The starting design is a helical minibinder set against a SnoaL-like protein from Nocardia, which it meets mainly through its fourth and fifth helices.

Starting design: GRQERLVKLAGRAFGFLVVEEGMTFQEIRELAEANEESAMRLVRLIRKALPGDVSDEDAREIVKKAVAMASSGFAQVYVVSYLKERRRERRRR

Target: MTTSTRTNAELAQAWLDALDNVDNFAPLCAPGAQVWHSNDNIWISFEKAIENVHTVGGLPTMTNRRFTVTDDGFLVQFSGELNGQKIHNTIIVRTENGFATHAEEYIGLELDPAVLGTVSNA

The predicted pose of the binder on its target:
């Protein structure tokens, strides 16, 4: 059995796989690892983030999953849909010694002009 | 079941807090986490968006779920969903 440190490509694939079972994020993260979301500009612990996902009943199925290895870690990209609203997300992950330490999640809403552009016409 | 209903109501409550009460995601989290009195203030506020038959126990669970929504990558989806539902309700009048 090998004891080598996981590569960033192995971590990135495991990260994408964990979108189907968020408890699998925990072994990918260093102690004290944090996640940031573009929707509120706040860092929280990964433990809290996983707890929040369970509290709201899980993640939707994600599609179009891919990753790119970077000098300092990796990034992943994927799409999802919740309550009829499509999103397209990028998570940029910094790694050290085979573990994620920081993740920045950029959440892109697929624009629906009916929500945004009708206030003045009403 | 019960948990699915509570998640749906929490999405509505979260959207209400943002859209009608003008709270930021951070303000919602801070109020819920500061102390029991502040958390109960959130419970009272969301009652305006909930059916009248929701128990006190369920209302507290709904606040917990709404706070988790404020801290999740899907927070904006719940706000958009609220706006869409409010628009549909206005058109039905």
């Amino acid at each position: 059995m090998t004891t080598s440190t996981r590569t960033n490509a192995e971590l990135a694939q495991a990260w994408l796989d964990a979108l189907d079972n968020v408890d699998n994020f925990a072994p990918l993260c260093a102690p004290g690892a944090q996640v940031w979301h573009s929707n509120d500009n706040i860092w929280i612990s990964f433990e809290k983030a996983i707890e929040n996902v369970h509290t709201v009943g899980g993640l939707p199925t994600m599609t179009n999953r891919r990753f790119t290895v970077t000098d300092d870690g990796f990034l992943v990209q994927f799409s999802g849909e919740l309550n009829g609203q499509k999103i397209h997300n990028t998570i940029i992950v910094r790694t050290e010694n085979g573990f994620a330490t920081h993740a920045e999640e950029y959440i892109g809403l697929e624009l629906d002009p009916a929500v945004l552009g009708t206030v003045s016409n009403a | 079941g019960r948990q699915e209903r509570l998640v749906k109501l929490a999405g509505r409550a979260f959207g209400f807090l943002v859209v009608e009460e003008g709270m930021t995601f951070q303000e919602i989290r801070e109020l819920a986490e500061a102390n029991e009195e502040s958390a109960m203030r959130l419970v009272r506020l969301i009652r305006k968006a909930l059916p009248g038959d929701v128990s006190d126990e369920d209302a507290r669970e709904i606040v917990k779920k709404a706070v988790a929504m404020a801290s999740s990558g899907f927070a904006q989806v719940y706000v958009v969903s609220y706006l869409k539902e409010r628009r549909r309700e206005r058109r039905r009048r």

Helix 4 lies along the target's Asn52, Thr55 and Val56. Helix 5 covers a hydrophobic stretch including the target's Leu82, Ile87, Leu109 and Val115, while helix 2 reaches its Asn39–Asp40 loop.

All structures and outcomes here come from computation, not measurement. Each step makes substitutions in the binder and is compared with the parent sequence, the best design so far.

What happens to binding with leucine in place of Phe74 and glutamate in place of Val77?

Prediction: It decreases sharply. Leucine loses the ring's contacts with the target's Leu59, Met62 and Ile87, and glutamate puts a charge among its Leu82, Ile87 and Leu109. Either could be costly.

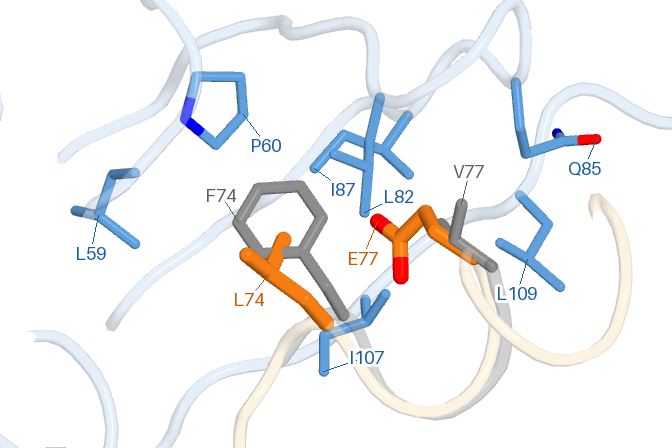
Leu74 and Glu77 near the target's Leu82 and Ile87, with old side chains gray, new ones orange and target residues blue. Only one of the repeated predictions is pictured each time, with dashes for its possible hydrogen bonds; some don't hold up in repeat predictions, and the text doesn't count them.

Is leucine in place of Val7 likely to strengthen binding?

Prediction: No, it is probably neutral. The longer side chain settles against the target's Val56, but the binder's Met69 loses that contact, suggesting an even trade.

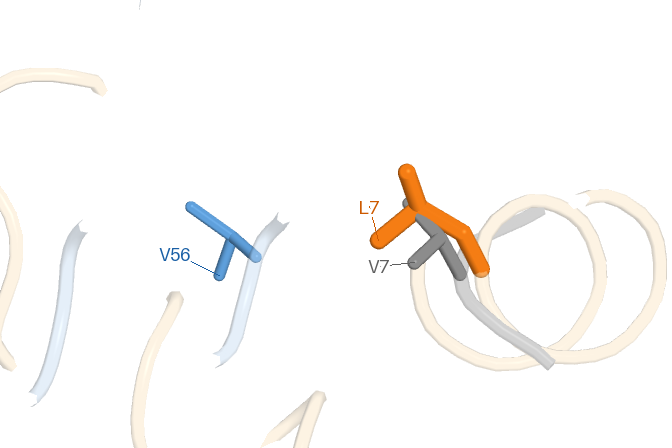
Leucine in place of Val7, beside the target's Val56.

Which way does affinity move with lysine in place of Gln26, arginine in place of Ala68, glutamine in place of Phe74 and serine in place of Leu83?

Prediction: Steeply downward. Arg68 forms a salt bridge with the target's Glu51 but approaches its like-charged Lys48. Gln74 keeps only the target's Leu82, Ser83 lets go of its Val115, and Lys26 finds no partner. Lost hydrophobic packing may contribute.

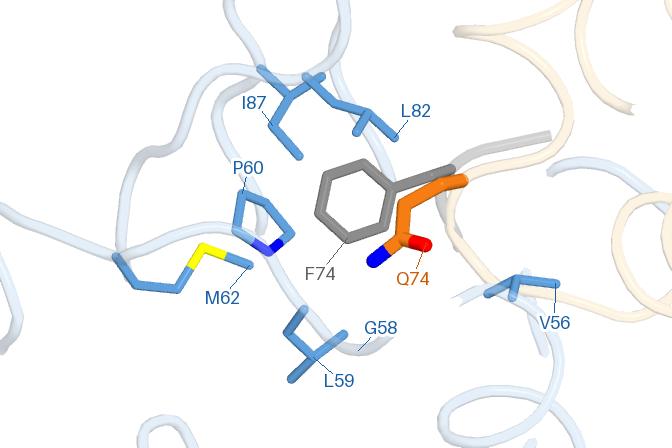
Glutamine in place of Phe74, near the target's Leu59, Met62, Leu82 and Ile87.

Does glycine in place of Ser71 hurt binding?

Prediction: No, it helps. Serine only grazes the target, whereas glycine makes a backbone hydrogen bond to the target's Asn52, and the binder's Gln26 now rests on target Ile42. Removing the side chain may allow a closer fit. Gly71 joins the parent sequence.

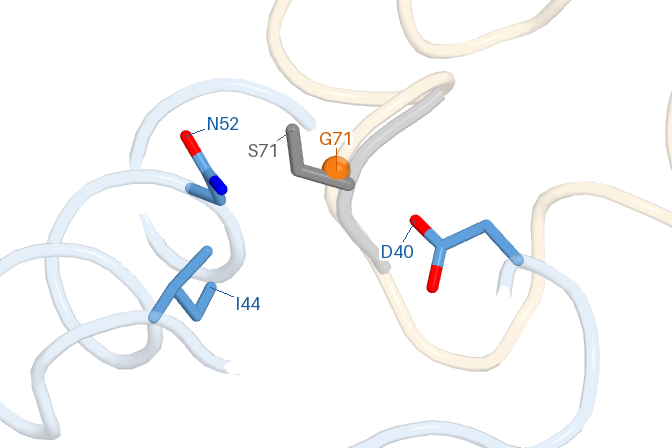
Glycine in place of Ser71, near the target's Asp40, Ile44 and Asn52.

Does the binder lose or gain affinity with threonine in place of Ser72?

Prediction: Neither. Threonine keeps the backbone hydrogen bond to the target's Asn39 and adds packing on its Asn52 and Val56, without evident benefit. Ser72 stays.

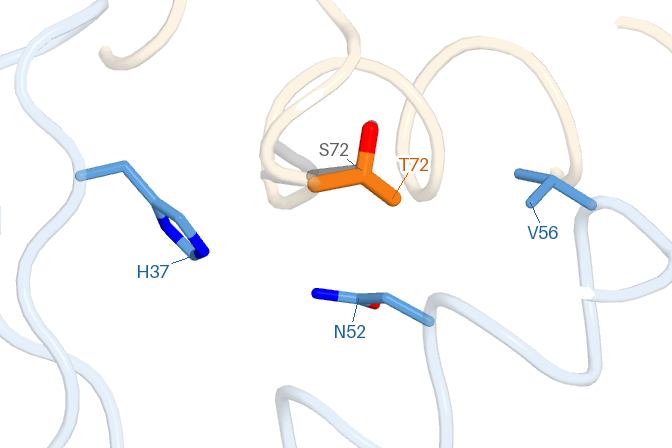
Threonine in place of Ser72, near the target's His37, Asn52 and Val56.

Would binding be weaker or stronger with leucine in place of both Ala70 and Tyr78, tyrosine in place of Arg87 and valine in place of Arg91?

Prediction: Much weaker. Leu70 reaches the target's Asp40, but Leu78 loses its Leu82, and Tyr87 trades a hydrogen bond to its Ala114 backbone for packing on its Thr118. Position 91 has no steady contact either way. The cost cannot be assigned to one substitution.

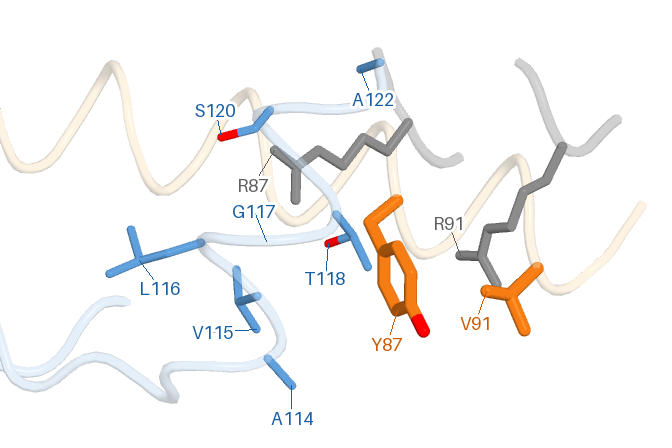
Tyr87 and Val91 near the target's Ala114, Val115 and Thr118.

What happens to binding with arginine in place of the binder's Lys48?

Prediction: It stays put. Neither side chain steadily touches the target, and the charge is conserved.

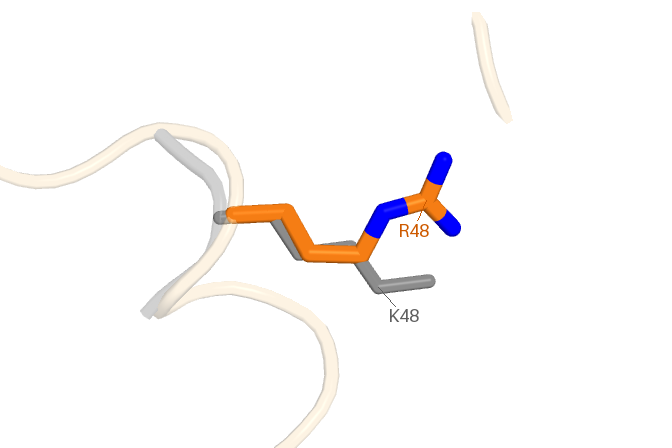
Arginine in place of the binder's Lys48, with no target residue close enough to draw.

Are lysine in place of Glu33 and phenylalanine in place of Tyr78 likely to strengthen binding?

Prediction: No, they probably weaken it. Phe78 still lies on the target's Leu82, so packing explains little. Glu33 sits at the edge of contact with the target's Lys48, and reversing its charge may remove a weak attraction.

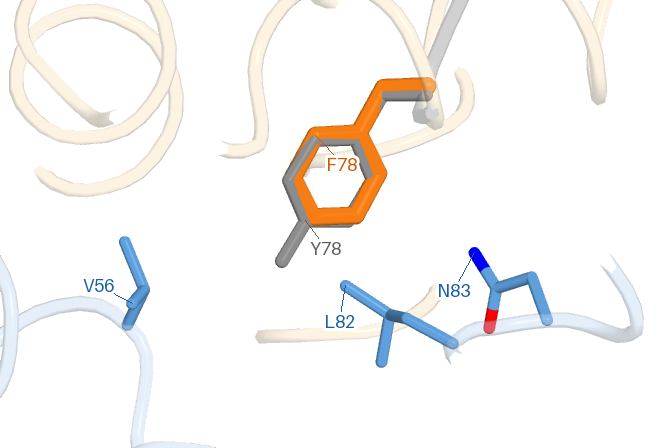
Phenylalanine in place of Tyr78, near the target's Leu82 and Asn83.

Which way does affinity move with asparagine in place of Gln26, valine in place of Ala70, threonine in place of Ser72 and glycine in place of Ala75?

Prediction: Upward. Asn26 hydrogen-bonds to the backbone of the target's Asp40, Val70 packs on that residue, and the backbones of binder positions 70, 74 and 75 bond to target Asn39. Thr72 gives up its own Asn39 bond and nestles against the target's Asn52, Val53 and Val56. The binder's Phe74 shifts from the target's Leu59, Pro60 and Met62 to its Ile107. Since Thr72 alone is neutral, the gain probably needs some of the others. All four carry forward.

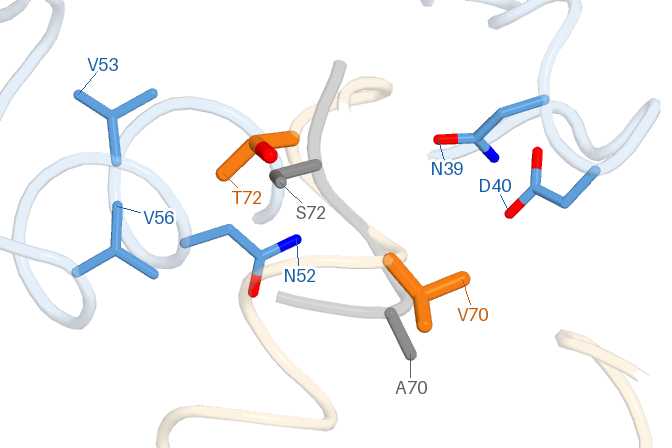
Thr72 and Val70 near the target's Asn39, Asp40, Asn52 and Val56.

Do tyrosine in place of Phe74 and glutamate in place of Gln76 hurt binding?

Prediction: No, they help. Tyrosine keeps the ring's packing and adds a hydrogen bond to the target's Asn89. Glu76 stays on the target's Leu109, exchanging a bond to its Ile107 backbone for contact with its Asn39. Both enter the parent sequence.

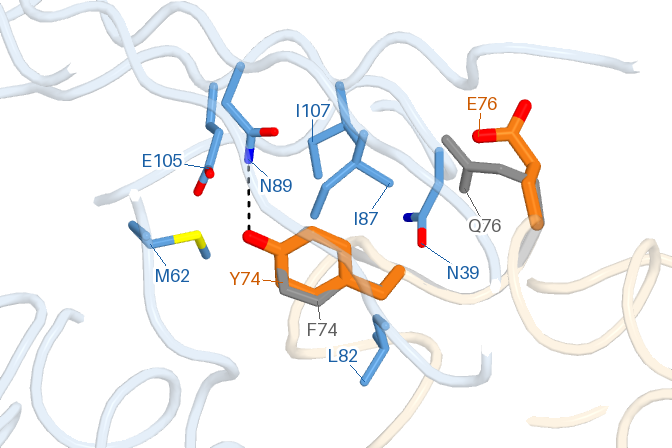
Tyr74 and Glu76 near the target's Asn39, Ile87, Asn89 and Ile107.

Does the binder lose or gain affinity with serine in place of Tyr74?

Prediction: Neither. The packing on the target's Leu82, Ile87 and Ile107 goes, as does the bond to its Asn89, leaving the backbone bond to its Asn39. The contacts do not explain why so little changes. Tyr74 stays.

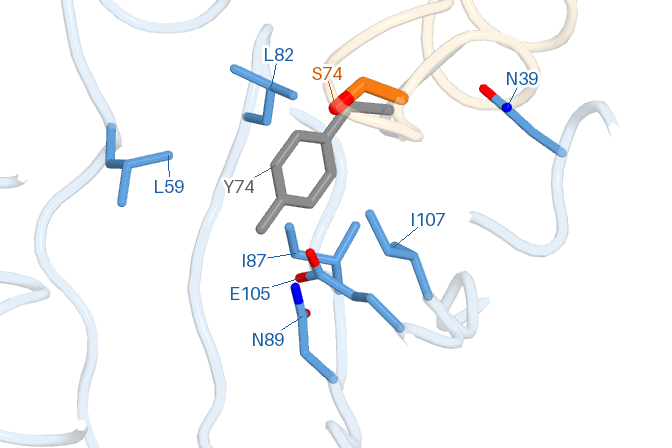
Serine in place of Tyr74, near the target's Asn39, Leu82, Ile87 and Ile107.

Would binding be weaker or stronger with histidine in place of Ala68 and glycine in place of Thr72?

Prediction: Far weaker. His68 gains contact with the target's Glu51 and a hydrogen bond to its Asn52. Gly72, however, loses the backbone bond to the target's His37 and the packing on its Asn52, Val53 and Val56, possibly leaving a gap.

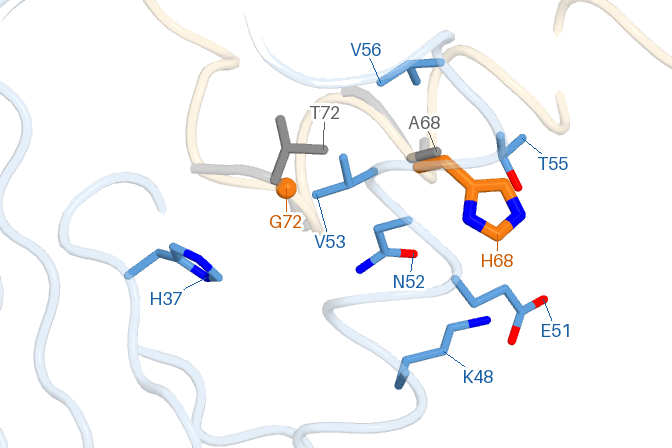
His68 and Gly72 near the target's His37, Glu51, Asn52 and Val56.

What happens to binding with valine in place of Ala68 and tryptophan in place of Val80?

Prediction: It drops a long way. Val68 keeps alanine's partners and Trp80 additionally reaches the target's Val119, but the binder's Thr72 loses target His37 and Val53, and its Tyr78 loses target Leu82. The added bulk may disturb how the helices sit.

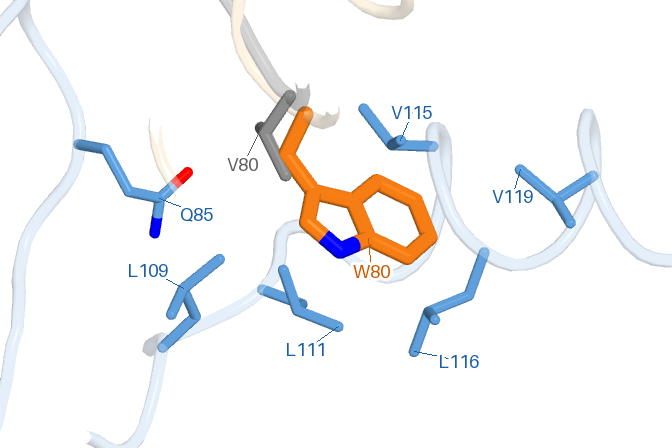
Tryptophan in place of Val80, near the target's Leu109, Leu111, Val115 and Val119.

Are isoleucine in place of Phe25 and lysine in place of Ala68 likely to strengthen binding?

Prediction: No, they probably weaken it. Ile25 still touches the target's Asn39. Lys68 pairs with the target's Glu51 but nears its Lys48, and the binder's Asn26 and Lys65 lose their hydrogen bonds to the target backbone, which may outweigh the salt bridge.

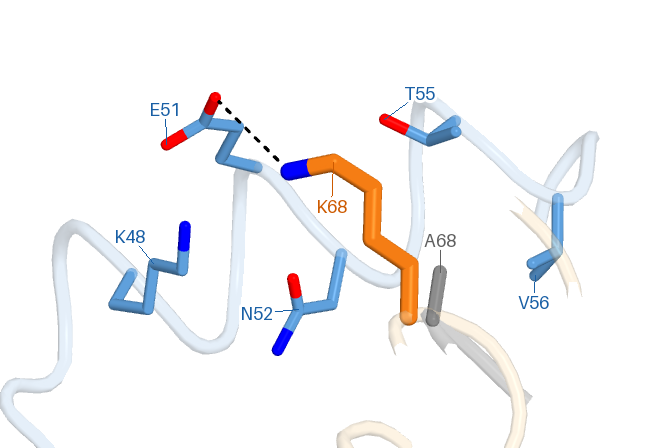
Lysine in place of Ala68, near the target's Lys48, Glu51 and Asn52.

Which way does affinity move with phenylalanine in place of Tyr74?

Prediction: Hardly at all. Only the hydrogen bond to the target's Asn89 disappears. This suggests that the earlier paired gain owes more to Glu76 than to the tyrosine hydroxyl. The parent sequence stands.

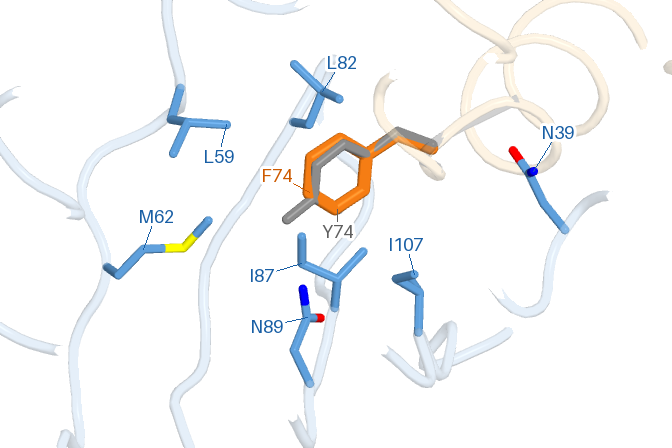
Phenylalanine in place of Tyr74, near the target's Leu82, Ile87, Asn89 and Ile107.

Do isoleucine in place of Val80 and lysine in place of Arg90 hurt binding?

Prediction: No, they are essentially neutral. Ile80 loses the target's Leu109 but remains a hydrophobic partner for its Leu111 and Val115. Position 90 has no steady contact before or after. Neither substitution is kept.

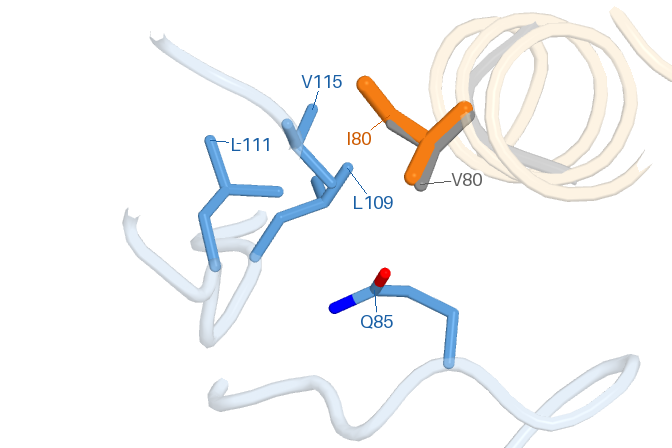
Isoleucine in place of Val80, near the target's Leu109, Leu111 and Val115.

Does the binder lose or gain affinity with alanine in place of Val70 and glutamine in place of Glu76?

Prediction: It loses affinity. Ala70 no longer packs on the target's Asp40, and Gln76 leaves its Asn39 to bond with its Ile107 backbone. The binder's Tyr74 and Gly75 also lose their backbone bonds to Asn39, so a looser hold on this loop is a plausible cause.

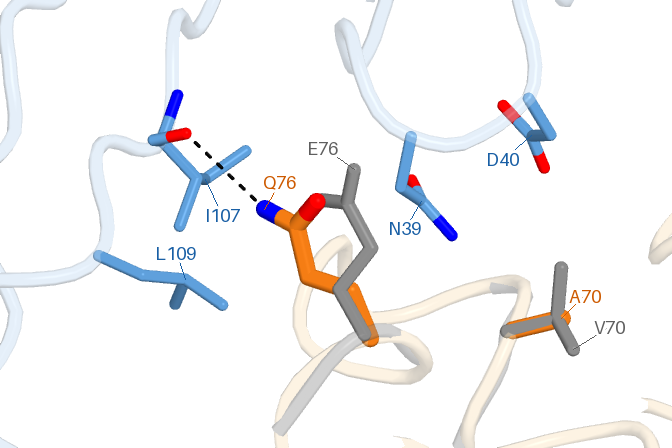
Gln76 and Ala70 near the target's Asn39, Asp40, Ile107 and Leu109.

The best design overall carries Asn26, Val70, Gly71, Thr72, Tyr74, Gly75 and Glu76. It is predicted to bind far better than the starting design, with a confidently modelled interface.

Final design: GRQERLVKLAGRAFGFLVVEEGMTFNEIRELAEANEESAMRLVRLIRKALPGDVSDEDAREIVKKAVAMVGTGYGEVYVVSYLKERRRERRRR

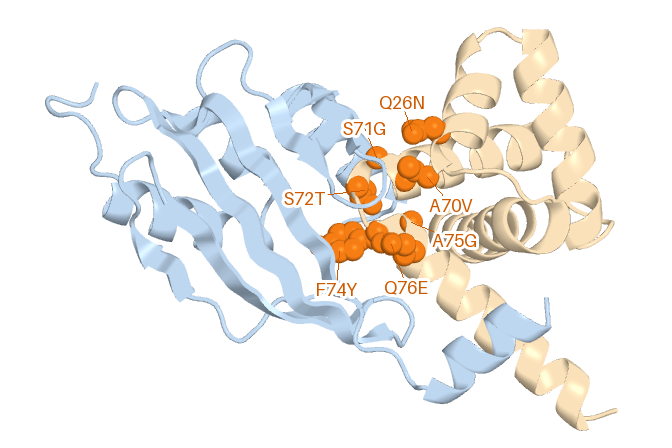
The final complex, with the target pale blue, the binder pale orange and side chains that differ from the start as orange spheres.

The predictions favor a binder whose turn between helices 4 and 5 fits closely against the target's His37, Asn39 and Asp40, largely through backbone hydrogen bonds. Glycine at binder position 71 is the one substitution that helps on its own. Val70, Thr72, Gly75 and Glu76 are favored in combination, along with Asn26, which joins the binder's Arg29 in holding target Asp40.

Along helix 5, the favored designs keep modest hydrophobic side chains at 77 and 80, facing the target's Leu82, Leu109 and Val115. They also retain Tyr78, and Arg87 for its bond to the target's Ala114 backbone. Once the turn is remodelled, position 74 accepts tyrosine, phenylalanine or serine.

The predictions argue for keeping alanine at 68, against the target's Asn52 and Thr55, since every variant with a larger residue there fares worse. Glutamate at 77, glycine at 72, tryptophan at 80 and lysine at 33 also look best avoided, although each of these warnings rests on substitutions made together with others.